The target is ribonucleoside-diphosphate reductase from Frankiaceae.

Target sequence: MSIERNCLVDATLTRETHTSGGMVRRAPRHRRSVTRAFTVGGAYGFLITSVHADGSLADIHLIMAKQGSTLRGMAETISSAISTGLAHGVPLATFVAQFTGLRFEPSGVTDDPEIPQAMSIIDYVVRRLALDFPPAGGSARGKF

Starting minibinder sequence: NPPPEEPIKAVAELKKKGYDLSDENYREAMRYASEVAGEYDPDNEEDLKDFKRKVEEYIKENQ

Folding the sequences together gives this model.
Amino acid sequence: MSIERNCLVDATLTRETHTSGGMVRRAPRHRRSVTRAFTVGGAYGFLITSVHADGSLADIHLIMAKQGSTLRGMAETISSAISTGLAHGVPLATFVAQFTGLRFEPSGVTDDPEIPQAMSIIDYVVRRLALDFPPAGGSARGKF
Amino acid sequence: NPPPEEPIKAVAELKKKGYDLSDENYREAMRYASEVAGEYDPDNEEDLKDFKRKVEEYIKENQ
């Protein structure tokens, strides 16, 4: 119905990403990325997602703006951990199951009409990711 | 209340100028831009220009 004017503000970042060594699934030479600005309980941040050539989620980066160093550092830490897990074959659904519903501040109303309230920053993030990257297996419906 | 877009726009403009803003460089640019954006009045054109200049200077120093 209405265009969400603040959910997607950056087109894509297509850049080769190299990771070292053995068990890591290599990123494609040109990787697309999208940056989404969001708010949760008045806290403001950016979620950066990158995809493989087949459209599956490759990594995420979570930046909290104007926050104390603890929240900012924890956001960076968890997004790095999720991205490492994805690179080693952990399905996104595993993280969604672990982190959906976790309760800690900042929490509350969001600017995302599909997720109007969140229990924590990470609750919002993994629910957003689940909506944007539904199971890729036989469900080629790219919905939900 | 929409989230601020000025950091995203500023970094995107610099990528169009040819700076290497892939991966880690993009993240660091976004972090810096996000942290300094509150120092500038977005309704003041001179402040906005100064903000963009500071972001560019940061990126140059970290290339």
């Amino acid at each position: 119905m209405s265009i969400e004017r603040n959910c997607l503000v950056d087109a894509t970042l297509t850049r080769e990403t190299h990771t070292s060594g053995g068990m890591v699934r290599r990123a494609p030479r040109h990787r697309r990325s999208v940056t989404r600005a969001f708010t949760v309980g008045g806290a403001y941040g950016f979620l950066i997602t990158s995809v493989h050539a087949d459209g599956s989620l490759a990594d995420i980066h979570l930046i909290m703006a104007k926050q104390g160093s603890t929240l900012r550092g924890m956001a960076e830490t968890i997004s790095s951990a999720i991205s490492t897990g994805l690179a080693h074959g952990v399905p996104l659904a595993t993280f969604v199951a672990q982190f959906t519903g976790l309760r800690f501040e900042p929490s509350g109303v969001t600017d995302d009409p599909e997720i109007p309230q969140a229990m924590s920053i990470i609750d919002y993030v993994v629910r957003r990711l689940a909506l944007d990257f539904p199971p890729a297996g036989g469900s080629a419906r790219g919905k939900f | 209340n929409p989230p601020p877009e000025e950091p995203i726009k500023a970094v995107a403009e610099l990528k169009k100028k040819g700076y290497d803003l892939s991966d880690e460089n993009y993240r660091e640019a976004m972090r810096y831009a996000s942290e300094v954006a509150g120092e500038y009045d977005p309704d003041n054109e001179e402040d906005l220009k100064d903000f963009k200049r500071k972001v560019e200077e940061y990126i140059k120093e970290n290339q």

All structures and binding changes here are computed rather than measured, and reflect how a predictive model judges each variant's interface.

## Trial 1: position 34

Could changing S to H at position 34 give the binder a tighter hold on the target? No, the predicted hold is looser.

In the starting design, our first parent, S34 sits in the binder's second helix and rests against target F46. The variant has no reliable modelled placement on the target. The larger ring may be hard to accommodate in this parent's arrangement, and S34 stays.

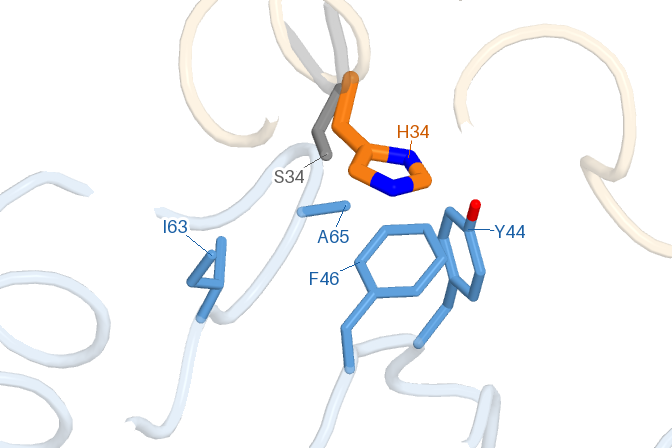
S to H at position 34, overlaid on the parent's pose near target Y44, F46 and I63, with the old side chain gray, the new one orange and target residues blue. Throughout, dashed lines are the polar contacts of just the one model drawn; some don't hold up in repeat predictions, and the text doesn't count them.

## Trial 2: positions 8 and 23

Does changing I to H at position 8, along with D to T at position 23, favour binding or disfavour it? The prediction disfavours it.

The binder's I8, in the first helix, lies against target T35 and F46, while its D23, in the second, has no stable partner. The new contacts are uncertain. Replacing a hydrophobic contact with a polar ring is a plausible cost, but the two changes cannot be separated.

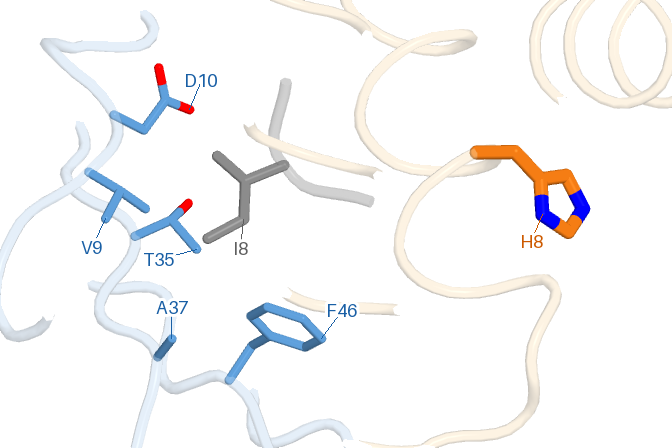
I to H at position 8, overlaid on the parent's pose near target V9, T35 and F46.

## Trial 3: positions 3, 4 and 35

Would P to T at position 3, P to K at position 4 and E to L at position 35 be a gain or a loss for binding? A predicted loss.

The parent's two prolines, where the first helix begins, both touch target Y44, and its E35 forms a salt bridge with target R72. The variant finds no dependable pose. Leucine cannot pair with a charge, and removing prolines may loosen the chain, so either could contribute.

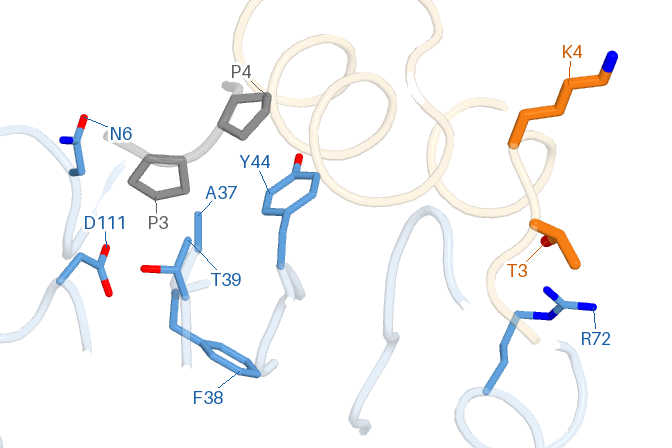
P to T at position 3 and P to K at position 4, overlaid on the parent's pose near target A37, F38 and Y44.

## Trial 4: positions 1 and 22

Is binding lost with N to R at position 1 and S to Y at position 22? Yes, predicted binding declines.

Both are binder loop positions. N1 only grazes target D111, and S22 has no regular partner. Both replacements are bulkier, but their placement is uncertain and the contacts do not explain the decline.

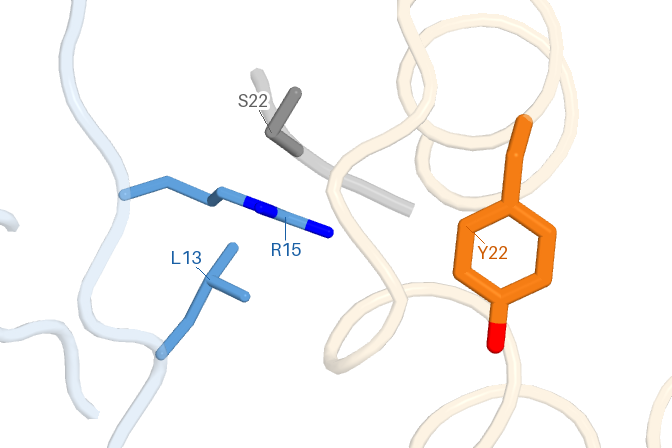
S to Y at position 22, overlaid on the parent's pose near target L13 and R15.

## Trial 5: position 37

If we introduce A to Q at position 37, should we expect the binder to improve? No, expect a decline.

Binder A37, in the second helix, just brushes target K66. The variant cannot be placed with confidence, so we can only infer that a longer polar side chain fits this edge less well than a methyl group.

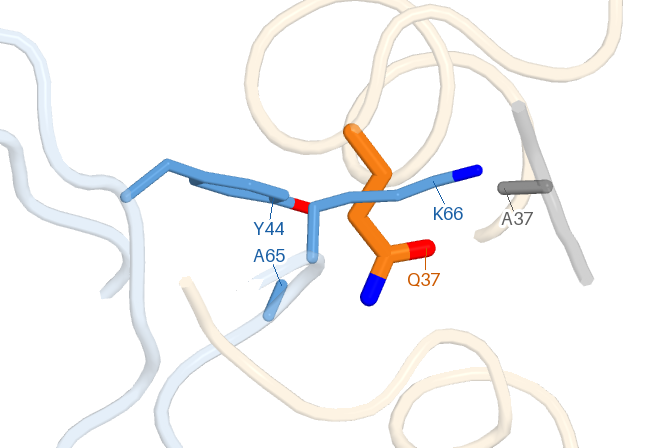
A to Q at position 37, overlaid on the parent's pose near target Y44, A65 and K66.

## Trial 6: position 27

Evaluate R to S at position 27: better binder, worse binder, or equivalent? A worse binder, as modelled.

The parent's R27 extends from the second helix to lie against target H61 and hydrogen bond with it. No clear pose emerges with serine, which is probably too short to do the same work.

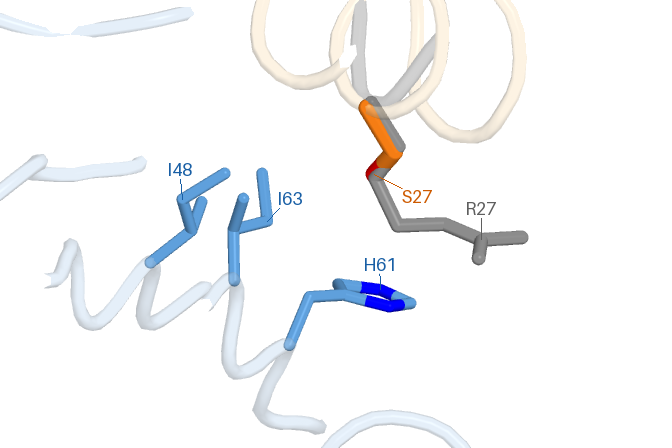
R to S at position 27, overlaid on the parent's pose near target I48, H61 and I63.

## Trial 7: positions 26 and 27

Could Y to L at position 26 and R to L at position 27 tighten the binder's hold? No, a looser hold is expected.

Binder Y26 touches target I48 and hydrogen bonds to target T35, while binder R27 bonds to target H61. Where the leucines settle is unclear, but neither side chain can hydrogen bond. Hydrophobic bulk alone seems insufficient for this pair.

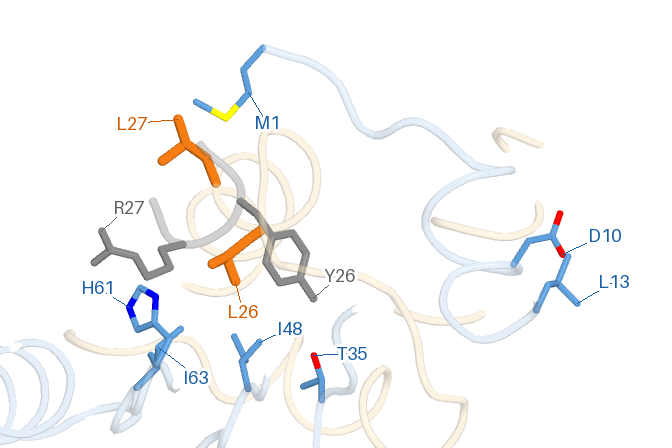
Y to L at position 26 and R to L at position 27, with target T35, I48, H61 and I63.

## Trial 8: position 26

Does Y to E at position 26 favour binding or disfavour it? It disfavours binding in the model.

This time only the ring beside target T35 and I48 is replaced, and again the binder's placement becomes uncertain. Glutamate is flexible, charged and normally unable to donate a hydrogen bond, which suggests that the site prefers a ring, a donor, or both.

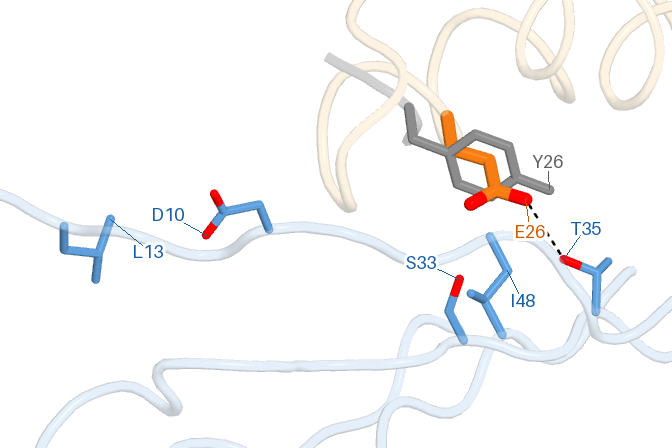
Y to E at position 26, with target S33, T35 and I48.

## Trial 9: positions 15 and 23

Would K to Y at position 15 and D to H at position 23 be a gain or a loss for binding? A computed gain.

Where D23 had no stable partner, binder H23 lies against target R31 and S50, hydrogen bonds to target D59, and bonds backbone to backbone with target R29. The pose shifts, and binder S22 also meets that arginine.

Histidine plausibly suits the acidic target D59 better than aspartate does. Position 15, in the first helix, makes no lasting contact before or after, though its contribution cannot be excluded. Both changes enter the new parent.

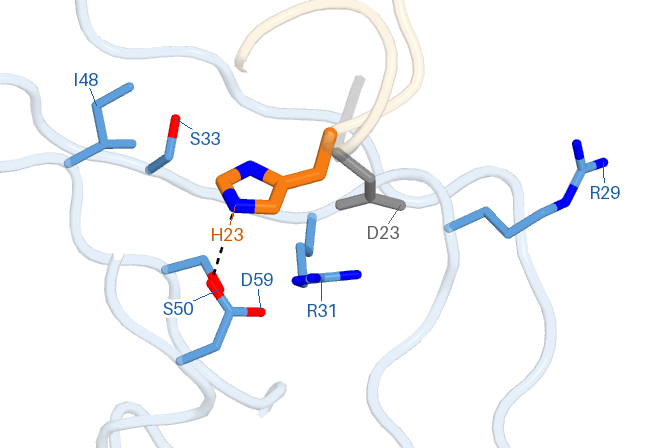
D to H at position 23, with the old binder overlaid on the new pose near target R29, R31, S50 and D59.

## Trial 10: positions 3 and 21

Is binding lost with P to G at position 3 and L to I at position 21? Yes, predicted binding falls sharply.

These binder loop residues only skim the target, P3 at Y44 and L21 at H30, and the variant has no trustworthy pose. Such light contacts do not explain the drop. Glycine's flexibility or isoleucine's branching near the backbone may disturb the loops.

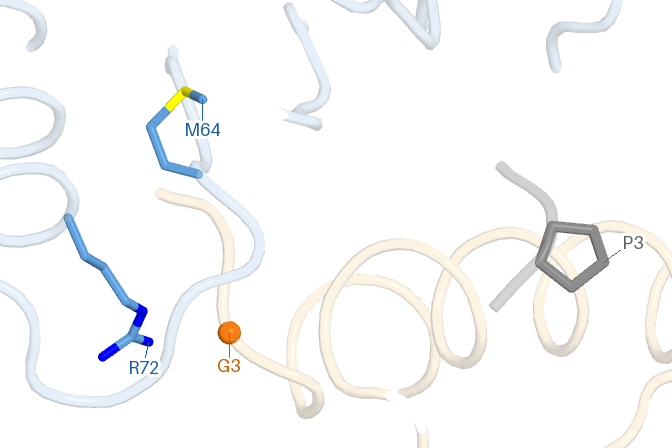
P to G at position 3, overlaid on the parent's pose with target M64 and R72.

## Trial 11: positions 4 and 34

If we introduce P to A at position 4 and S to Q at position 34, should we expect improvement? No, expect a steep decline.

Binder P4 rests on target Y44, and binder S34 on target F46. The replacements' contacts are unresolved. Alanine offers less surface and rigidity than proline, and flexible glutamine may fit the aromatic patch poorly, but neither can be blamed alone.

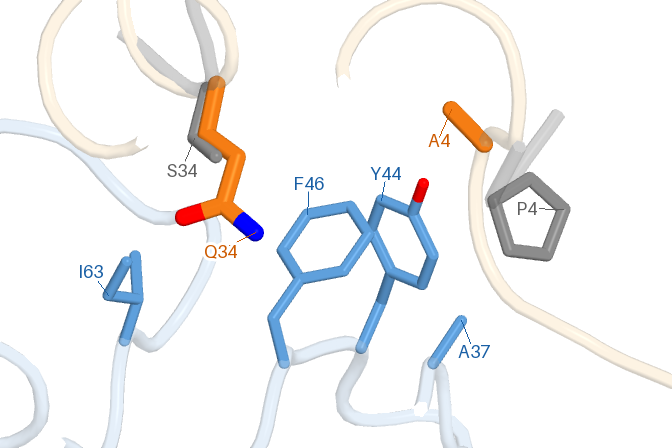
S to Q at position 34 and P to A at position 4, overlaid on the parent's pose near target Y44, F46 and I63.

## Trial 12: positions 27 and 35

Evaluate R to Y at position 27 with E to D at position 35: better, worse, or equivalent? A better binder is predicted.

In this parent, R27 simply leans on target H61. Y27 keeps that contact, reaches target I63 and hydrogen bonds to target E76. The shorter binder D35 preserves the salt bridge with target R72 and adds contact with target Q67. Binder H23 and Y26 also pick up target S33.

Tyrosine's broad ring and polar tip seem suited to this mixed surface, although the gain belongs to the pair. Both changes are carried forward.

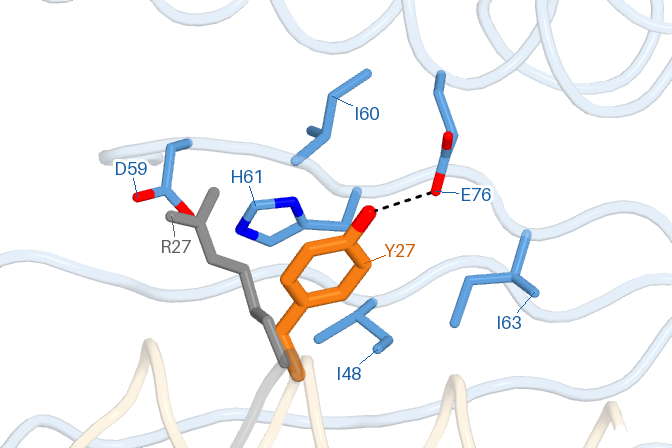
R to Y at position 27, with target I48, H61, I63 and E76.

## Trial 13: positions 21, 23 and 31

Could L to F at position 21, H to F at position 23 and R to Y at position 31 give a tighter hold? No, the modelled hold is far looser.

Binder H23 hydrogen bonds to target S33 and D59, binder R31 pairs with target E76, and binder L21 hardly reaches target H30. The variant has no convincing placement. Phenylalanine lacks histidine's nitrogens and tyrosine lacks arginine's charge, so lost polar interactions are a likely cost.

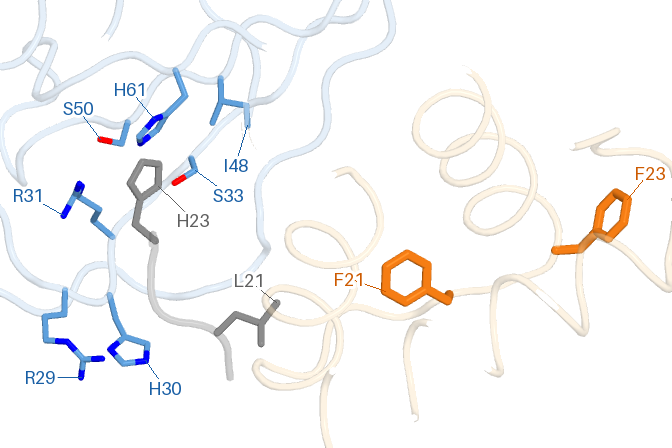
H to F at position 23 and L to F at position 21, overlaid on the parent's pose near target R29, H30, S33 and S50.

## Trial 14: positions 23 and 35

Does H to D at position 23, with D to L at position 35, favour binding or disfavour it? It strongly disfavours predicted binding.

Aspartate removes the well-connected binder H23 and could put a negative charge beside target D59. Leucine gives up the salt bridge to target R72. With no reliable new pose, either or both could be responsible.

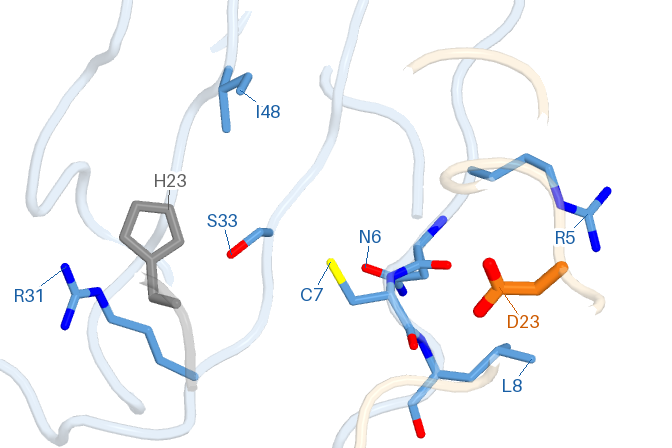
H to D at position 23, overlaid on the parent's pose near target R31, S33 and I48.

## Trial 15: position 34

Would S to H at position 34 be a gain or a loss on the current parent? A predicted gain.

Binder S34 touches only target F46. H34 spreads across target Y44, F46, I63 and M64 and hydrogen bonds to the backbone of target A65. Elsewhere, binder H23 gains a bond to target H61, while binder Y27 loses its bond to target E76.

The same change hurt in trial 1. The intervening changes and shifted pose may have made room for the ring, so a rejected change can deserve another try. H34 joins the parent.

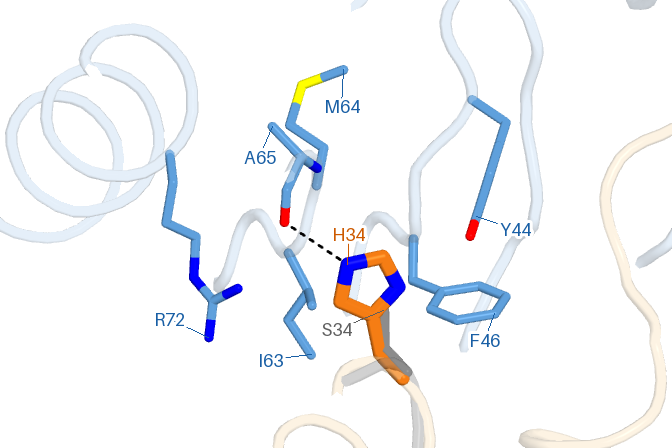
S to H at position 34, with target Y44, F46, I63, M64 and A65.

## Trial 16: positions 7, 22 and 26

Is binding lost with P to Q at position 7, S to T at position 22 and Y to H at position 26? No, a large gain is predicted.

In the first helix, binder Q7 keeps proline's contact with target F46 and adds a hydrogen bond to target Y44. Binder T22 touches target H30 as well as R29. Binder H26 gives up target I48 but still touches target S33 and bonds to target T35, consistent with a preference for a ring that can hydrogen bond.

Binder E24 also takes over from H23 in bonding to target H61. No single change can claim the gain, and all three are kept.

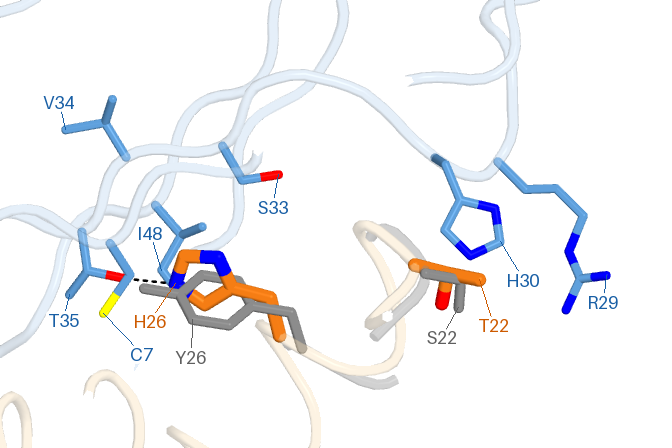
Y to H at position 26 and S to T at position 22, with target R29, H30, S33 and T35.

## What the target wants

The best design overall comes from trial 16 and is predicted to bind far better than the start: NPPPEEQIKAVAELYKKGYDLTHENHYEAMRYAHDVAGEYDPDNEEDLKDFKRKVEEYIKENQ

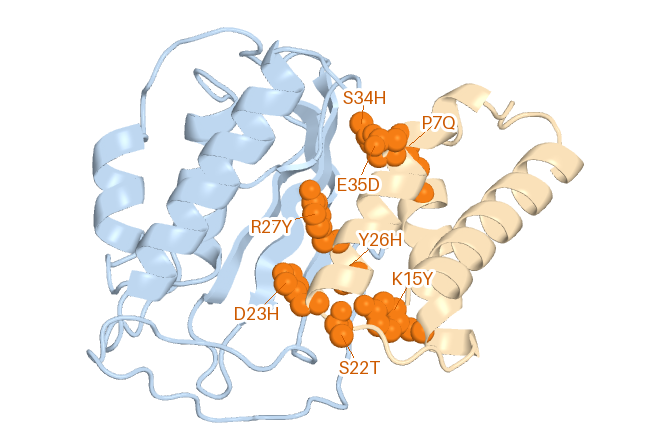
The final complex, with the target pale blue, the binder pale orange and side chains that differ from the start as orange spheres.

The predictions favour polar rings along the binder's second helix: H23 bonding to target S33 and D59, H26 bonding to target T35, Y27 covering target I48, H61 and I63, and, once the surroundings allow, H34 against target Y44 and F46. Nonpolar binder P4, I8 and M30 gather around target F46, while binder Q7 offers an amide to target Y44. An acid at binder position 35 pairs with target R72.

The predictions disfavour serine at binder position 27, glutamate at 26 and glutamine at 37, at least in the starting design. Combined changes also caution against swapping hydrogen bonding or charged contacts for purely hydrophobic ones, and against replacing the binder's prolines at positions 3 and 4.